Student: The target is a DUF6968 domain-containing protein from Pseudoalteromonas: MNELAPISNIFSTLIASREFELFNCTGTEKVTVEIGTPVNDVETVSGYDWRCPIKIIIGSKIINDRACGVDSFQALSIAMNQLIKLRLETIAQEKEATIRLYSEEYDFEL

The starting nanobody is: EVQLVESGGGLVQAGGSLRLSCVASGITYKPDYMAWYRQPPGNERDWVATIHFDKTAYADSVKGRFTVSRDNAKNTLYLQMNSLEPEDTATYYCWDRYLGIWGQGTLVTVSS

The two are predicted to dock like this:
């Protein structure tokens, strides 16, 4: 039995957006995160799971990613509560930056 | 905070057995969809086995020799590897499908 099909990162219809700032000694850079409608196209051994696509936009760079779940609710919840945090923290660490929301330091632990 | 940590790799003679473990921490969901991959020296990362709830699937090269299982009480994924062959030499990675995250890997070396 072969490996299952790769999981798509293709963005769907936009449902939510939030603009963050990355702040470091060189200044401030805008980062936009978009959440798309969950899509039921993640092949499994016994059917299909859901993915919730996200898009992270930093200047001219676009990063497409996704969370998965057994239903659309779980996929959306994991995207909102874990995936975005994980990806933004990685980007901020690479840029030696802190994450700000509305010009104030943002902590995902709210 | 969110991480997968593999353990149990090492040096083993052909025909031997090893059990790998992967502990998931920092996730807010039950890790019901996980997999093992392996990367042989100088090669690409290959799929080995998948577990989704109580369903399992295996690569043809390991079918009948490897068994994936999960201990929900310990939030731990296992890979029981029997009848090991030199071709099984690789770094073995645990993968969580829901967040698309990887562990750092555990090296398995099978000597002839």
């Amino acid at each position: 039995m072969n490996e299952l099909a790769p999981i798509s990162n293709i963005f769907s219809t936009l449902i939510a957006s939030r603009e963050f700032e990355l702040f470091n000694c060189t200044g401030t850079e805008k980062v936009t995160v978009e959440i798309g409608t969950p899509v039921n196209d993640v092949e499994t051994v016994s059917g299909y799971d859901w993915r919730c696509p996200i898009k992270i936009i930093i200047g001219s760079k676009i990063i497409n990613d996704r969370a998965c779940g057994v239903d659309s609710f779980q996929a959306l919840s994991i995207a909102m509560n874990q995936l975005i945090k994980l990806r933004l923290e990685t980007i901020a660490q690479e840029k030696e930056a802190t994450i700000r929301l509305y010009s104030e330091e943002y902590d995902f632990e709210l | 905070e969110v991480q997968l940590v593999e353990s149990g790799g090492g040096l083993v003679q052909a025909g031997g057995s090893l059990r790998l473990s992967c502990v998931a921490s920092g996730i807010t969901y039950k890790p019901d969809y996980m997999a093992w991959y392996r990367q042989p020296p100088g090669n690409e990362r290959d799929w080995v086995a998948t577990i989704h709830f109580d369903k399992t699937a295996y690569a043809d090269s390991v079918k009948g020799r490897f068994t994936v299982s999960r201990d929900n009480a310990k939030n731990t994924l296992y890979l029981q590897m029997n009848s090991l062959e030199p071709e099984d030499t690789a770094t073995y990675y645990c993968w969580d499908r829901y967040l698309g995250i990887w562990g750092q890997g555990t090296l398995v070396t099978v000597s002839s």

All structures and binding outcomes here are computed, not measured.

The first step is G26T+Y29T. Binder G26 hydrogen-bonds through its backbone to target Q82, and Y29 rests against target I78. What is the predicted outcome?

Tutor: Impaired binding. No reliable pose emerges, so the starting design remains the reference. The loop may need glycine's flexibility, tyrosine's bulk or both.

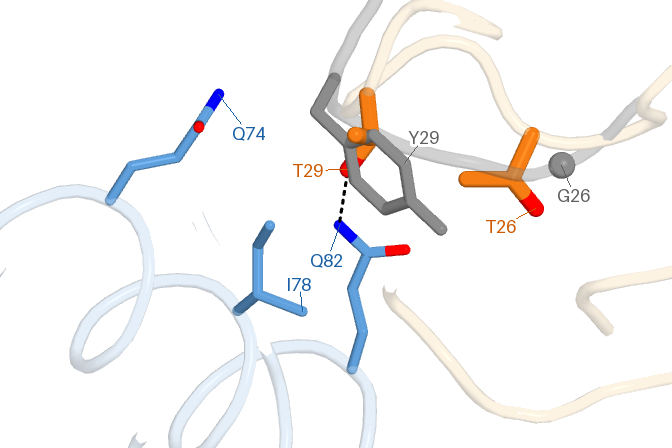
G26T+Y29T near target Q74, I78 and Q82, with old side chains gray, new ones orange and target residues blue. Dashes in these pictures mark polar contacts in a single prediction; the text goes by what most predictions agree on, which may be fewer bonds.

Student: Binder T28 hydrogen-bonds to target Q82, while Y98 touches target C68, G69 and I78. Does T28Q+Y98Q enhance predicted binding?

Tutor: Yes, and it becomes the reference. Q28 reaches target S77 and N81 as well as Q82, and Q98 retains a backbone bond to target C68. Binder R97 trades a bond to target E43 for a salt bridge with D49. Glutamine's longer reach at 28 may help, though neither edit is isolated.

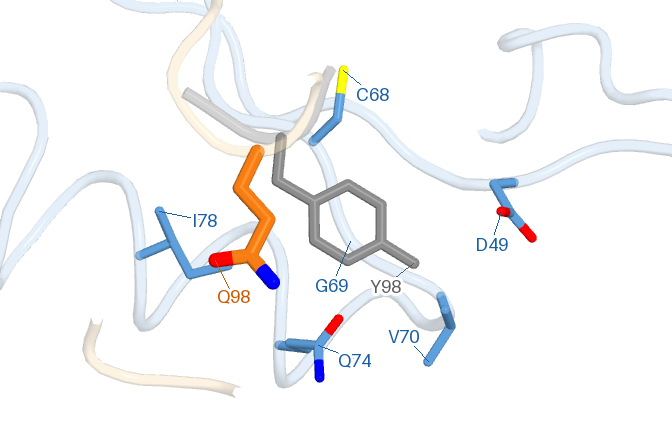
Y98Q near target C68, G69 and I78.

Student: Binder Y58 and A59 make no lasting target contact. Which way does predicted binding move with Y58I+A59Q?

Tutor: Upward, and both edits are kept. The new residues only graze target M1, while binder A57 settles against it. These small changes don't clearly explain the gain.

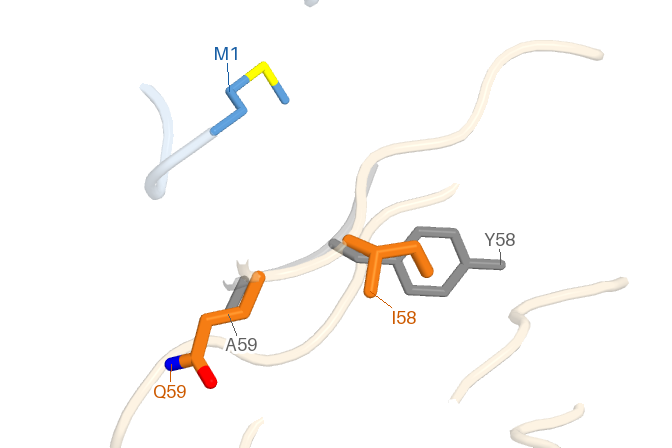
Y58I+A59Q near target M1.

Student: Binder Q28 touches target S77, I78, N81 and Q82, and Q59 grazes target M1. If I revert them with Q28T+Q59A, does binding go down?

Tutor: Yes, it is predicted to drop sharply, so both glutamines stay. T28 holds only target Q82, and binder Y29 loses target Q74 and S77. Threonine may be too short here, although Q59A could contribute.

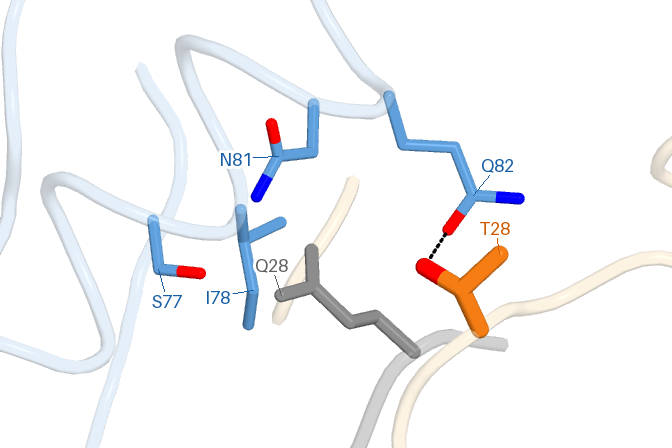
Q28T near target S77, I78, N81 and Q82.

Student: Binder Y33 brushes target L4, and G100 brushes target R66. Is Y33D+G100D a poorer binder than the reference?

Tutor: No, it is predicted to be better and becomes the reference. D100 forms a salt bridge with target R66. Binder T50 and H52 gain contact with target V45, and binder Y29 with target Q82, while hydrogen bonds to target S77 disappear. The gains plausibly outweigh placing D33 near target D49 and D100 near target D65, both like-charge pairings.

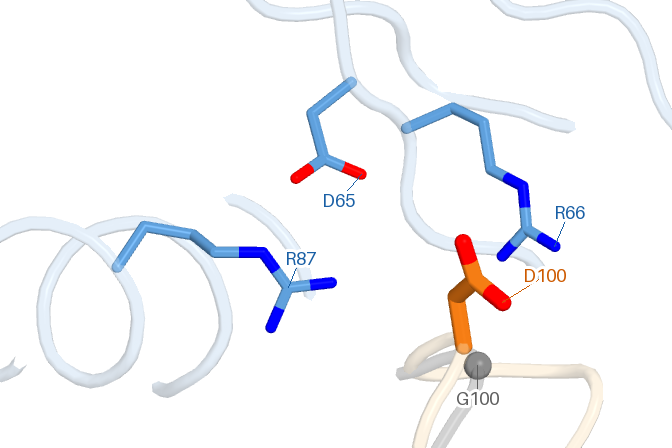
G100D near target D65, R66 and R87.

Student: Binder D100 has that salt bridge, and I101 skims target L86 and R87. How would you characterise D100N+I101Y?

Tutor: Predicted binding is about unchanged, and the reference stays. N100 hydrogen-bonds to target D65 and R87, and Y101 leans on target L86. That may offset losing the salt bridge and hydrogen bonds from binder Q98 and L99.

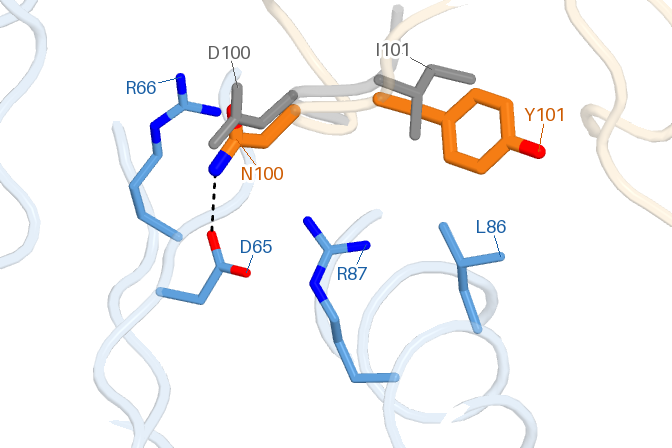
D100N+I101Y near target D65, R66, L86 and R87.

Student: Binder K55 lies against target V45, and L99 nestles among target I78, Q82 and L83. Is binding enhanced by K55L+L99V?

Tutor: No, predicted binding is greatly diminished. The nanobody shifts, putting L55 against target L86, R87 and T90, and V99 against target L4. Valine may be too short for leucine's helical patch, or the new leucine may favor another site.

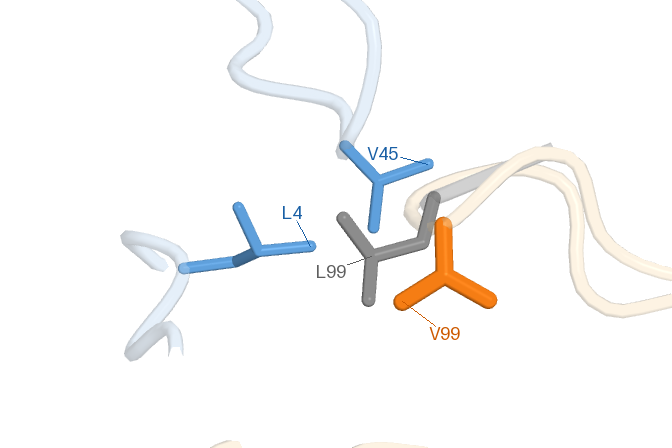
L99V near target L4 and V45, with the old binder overlaid on the new pose.

Student: Binder T56 grazes target V45, while R97 touches target I7 and hydrogen-bonds to E43 and R66. In which direction does T56S+R97P take binding?

Tutor: Steeply downward in the prediction, with no dependable pose. Proline lacks both arginine's reach and a backbone NH, making it the likelier cause.

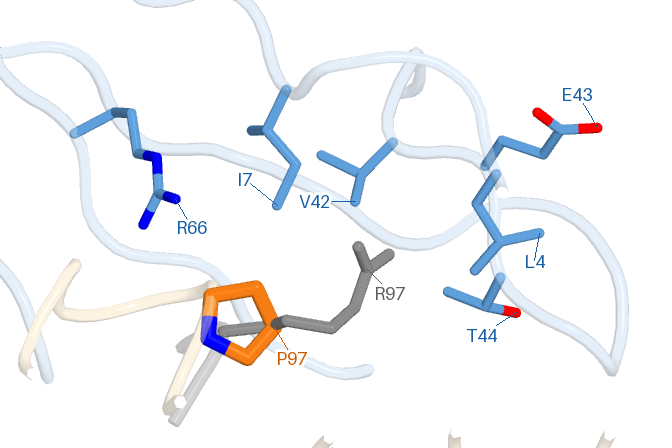
R97P overlaid on the earlier pose, near target I7, E43 and R66.

Student: Binder Y29 contacts target I78 and Q82, and T56 sits at the edge of target V45. If I introduce Y29F+T56R, does predicted binding fall?

Tutor: Yes, it falls. R56 still only grazes the target, F29 makes no stable contact, and binder G26 and Q28 lose their bonds to target Q82. Tyrosine's hydroxyl may help position this loop.

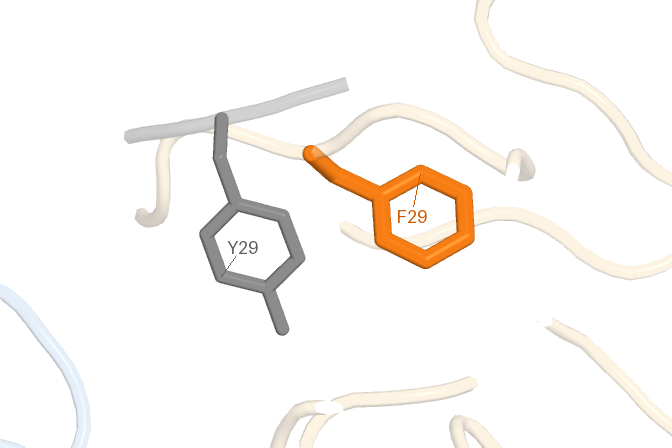
Y29F with the old binder overlaid on the new pose and no target residue close enough to draw.

Student: Binder I51 brushes target V45, and L99 sits against target I78, Q82 and L83. Is I51M+L99Q poorer than the reference?

Tutor: Yes, predicted binding is far poorer, and the placement is uncertain. A polar amide probably suits that largely greasy patch badly, though I51M may share the blame.

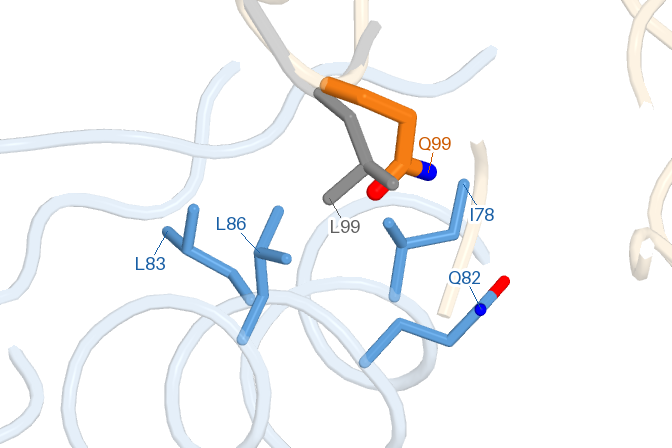
L99Q overlaid on the earlier pose, near target I78, Q82, L83 and L86.

Student: Binder G26 bonds to target Q82, and Q98 pairs backbones with target C68. What is the outcome of G26S+Q98R?

Tutor: Severely impaired binding is predicted. R98 keeps the pairing and touches target I78, but binder S26 and Q28 lack the backbone bonds to target Q82. As with G26T, a side chain at 26 may distort the loop, though neither step isolates this.

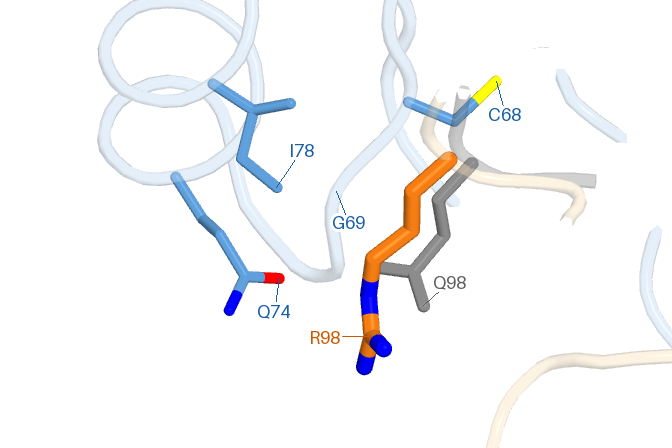
Q98R near target C68, G69 and I78.

Student: Binder D33 sits near target D49, and R97 contacts target I7, E43 and R66. Does D33E+R97K enhance binding?

Tutor: No, modelled binding is much diminished. K97 gains a salt bridge to target D49 but lacks the bond to E43, and E33 still faces a like charge. Binder Y29, T50 and H52 each lose some packing. Both charges are preserved, so side-chain shape seems to matter.

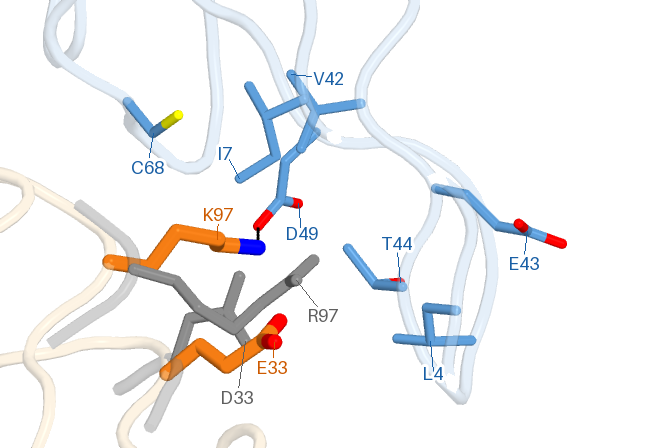
D33E+R97K near target I7, V42, E43 and D49.

Student: Binder Q28 holds target Q82, and T56 skims target V45. Which way does Q28H+T56M move predicted binding?

Tutor: Downward. H28 keeps the same contacts and M56 loses only a marginal one, so the contacts leave this decline unexplained.

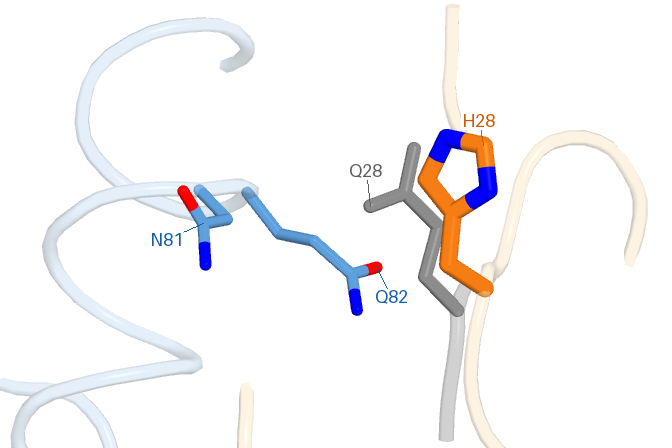
Q28H near target N81 and Q82.

Student: Binder I27 lightly touches target Q82, and K55 rests on target V45. With I27S+K55F, does binding go down?

Tutor: Yes, the predicted drop is large, with no convincing pose. Serine may remove internal support for its loop, or a rigid ring may fit poorly where flexible lysine lies.

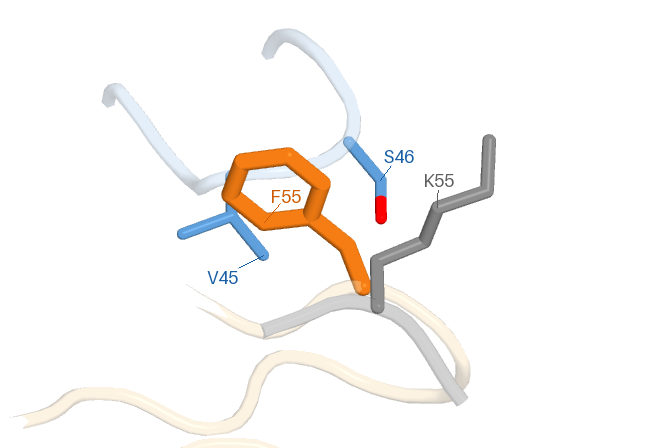
K55F overlaid on the earlier pose, near target V45 and S46.

Student: Binder R97 bonds to the backbone of target E43, and D100 pairs with target R66. Is R97Y+D100W a poorer binder?

Tutor: Yes, far poorer by prediction, with no trustworthy contacts to read. The two aromatics remove both charges and may crowd the loop.

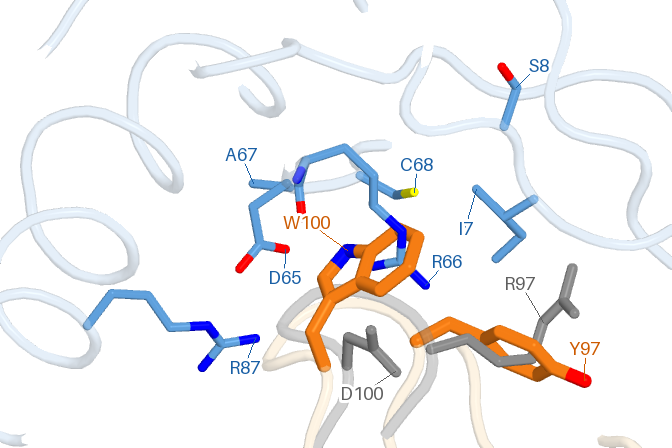
R97Y+D100W overlaid on the earlier pose, near target I7, D65, R66 and R87.

Student: Starting from those same contacts with target E43 and R66, how does R97L+D100P fare?

Tutor: Predicted binding is heavily impaired, and the pose is unresolved. Neither side chain can replace the polar contacts, and proline may also bend the loop unfavorably.

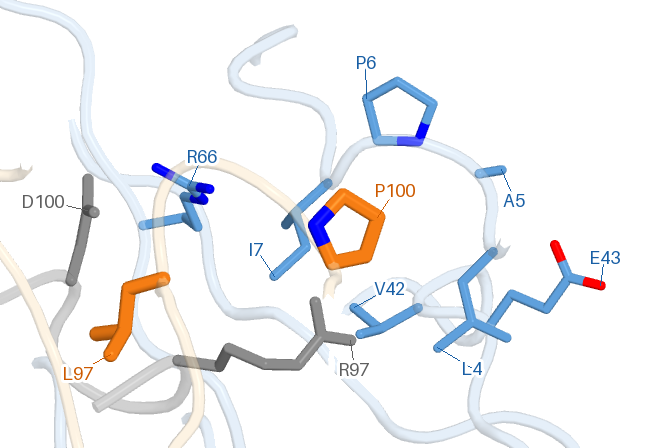
R97L+D100P near target I7, V42, E43 and R66.

Student: Binder A57 grazes target V45, and D100 lies by target D65 and R66. Is binding enhanced by A57S+D100E?

Tutor: No, it is predicted to be much weaker, without a reliable pose. Since the similarly sized N100 is tolerated alongside I101Y, glutamate's extra length may be the problem, but A57S cannot be excluded.

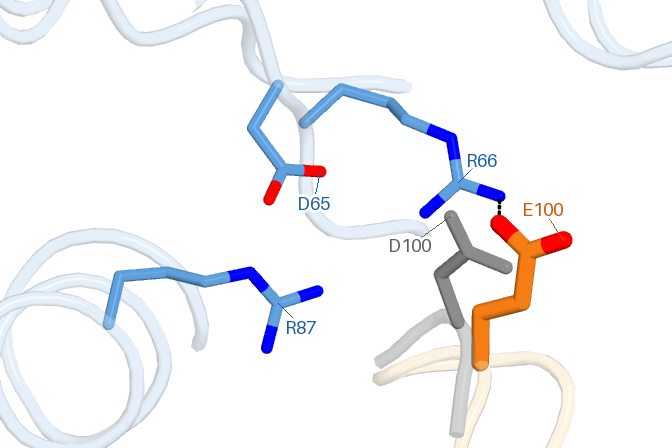
D100E near target D65, R66 and R87.

Student: Which design is best overall?

Tutor: The one carrying T28Q+Y33D+Y58I+A59Q+Y98Q+G100D. It has a confidently modelled interface and is predicted to bind far better than the start: EVQLVESGGGLVQAGGSLRLSCVASGIQYKPDDMAWYRQPPGNERDWVATIHFDKTAIQDSVKGRFTVSRDNAKNTLYLQMNSLEPEDTATYYCWDRQLDIWGQGTLVTVSS

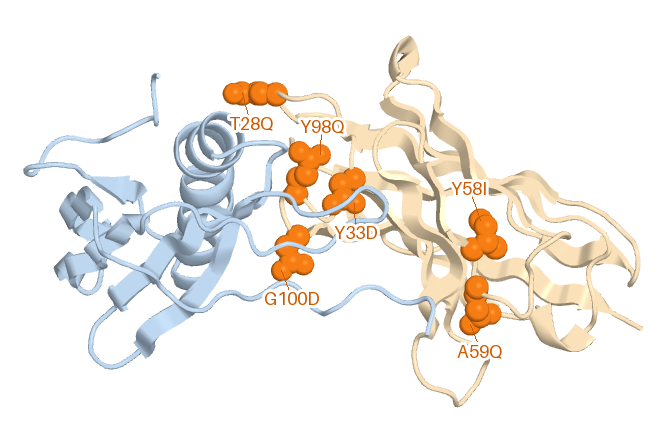
The final complex, with the target pale blue, the binder pale orange and side chains that differ from the start as orange spheres.

Student: What does this target want from a binder?

Tutor: Edits come in pairs, so single-position preferences are inferences. In the binder's CDR3, the predictions favor arginine at 97 reaching the backbone of target E43, glutamine at 98 pairing backbones with target C68, leucine at 99 against target I78 and L83, and a short polar residue at 100 beside target R66.

In CDR1, they favor flexible G26, polar Q28 and aromatic Y29 around target Q82. In CDR2, binder T50, H52 and K55 cover target V45, and F53 meets target V70. The framework aromatics Y37 and W47, never edited, hold target E3.

The predictions disfavor variants that replace binder G26, Y29, K55 or R97, make 99 shorter or polar, or put a longer side chain or proline at 100. Even edits that preserve charge can carry a large predicted cost.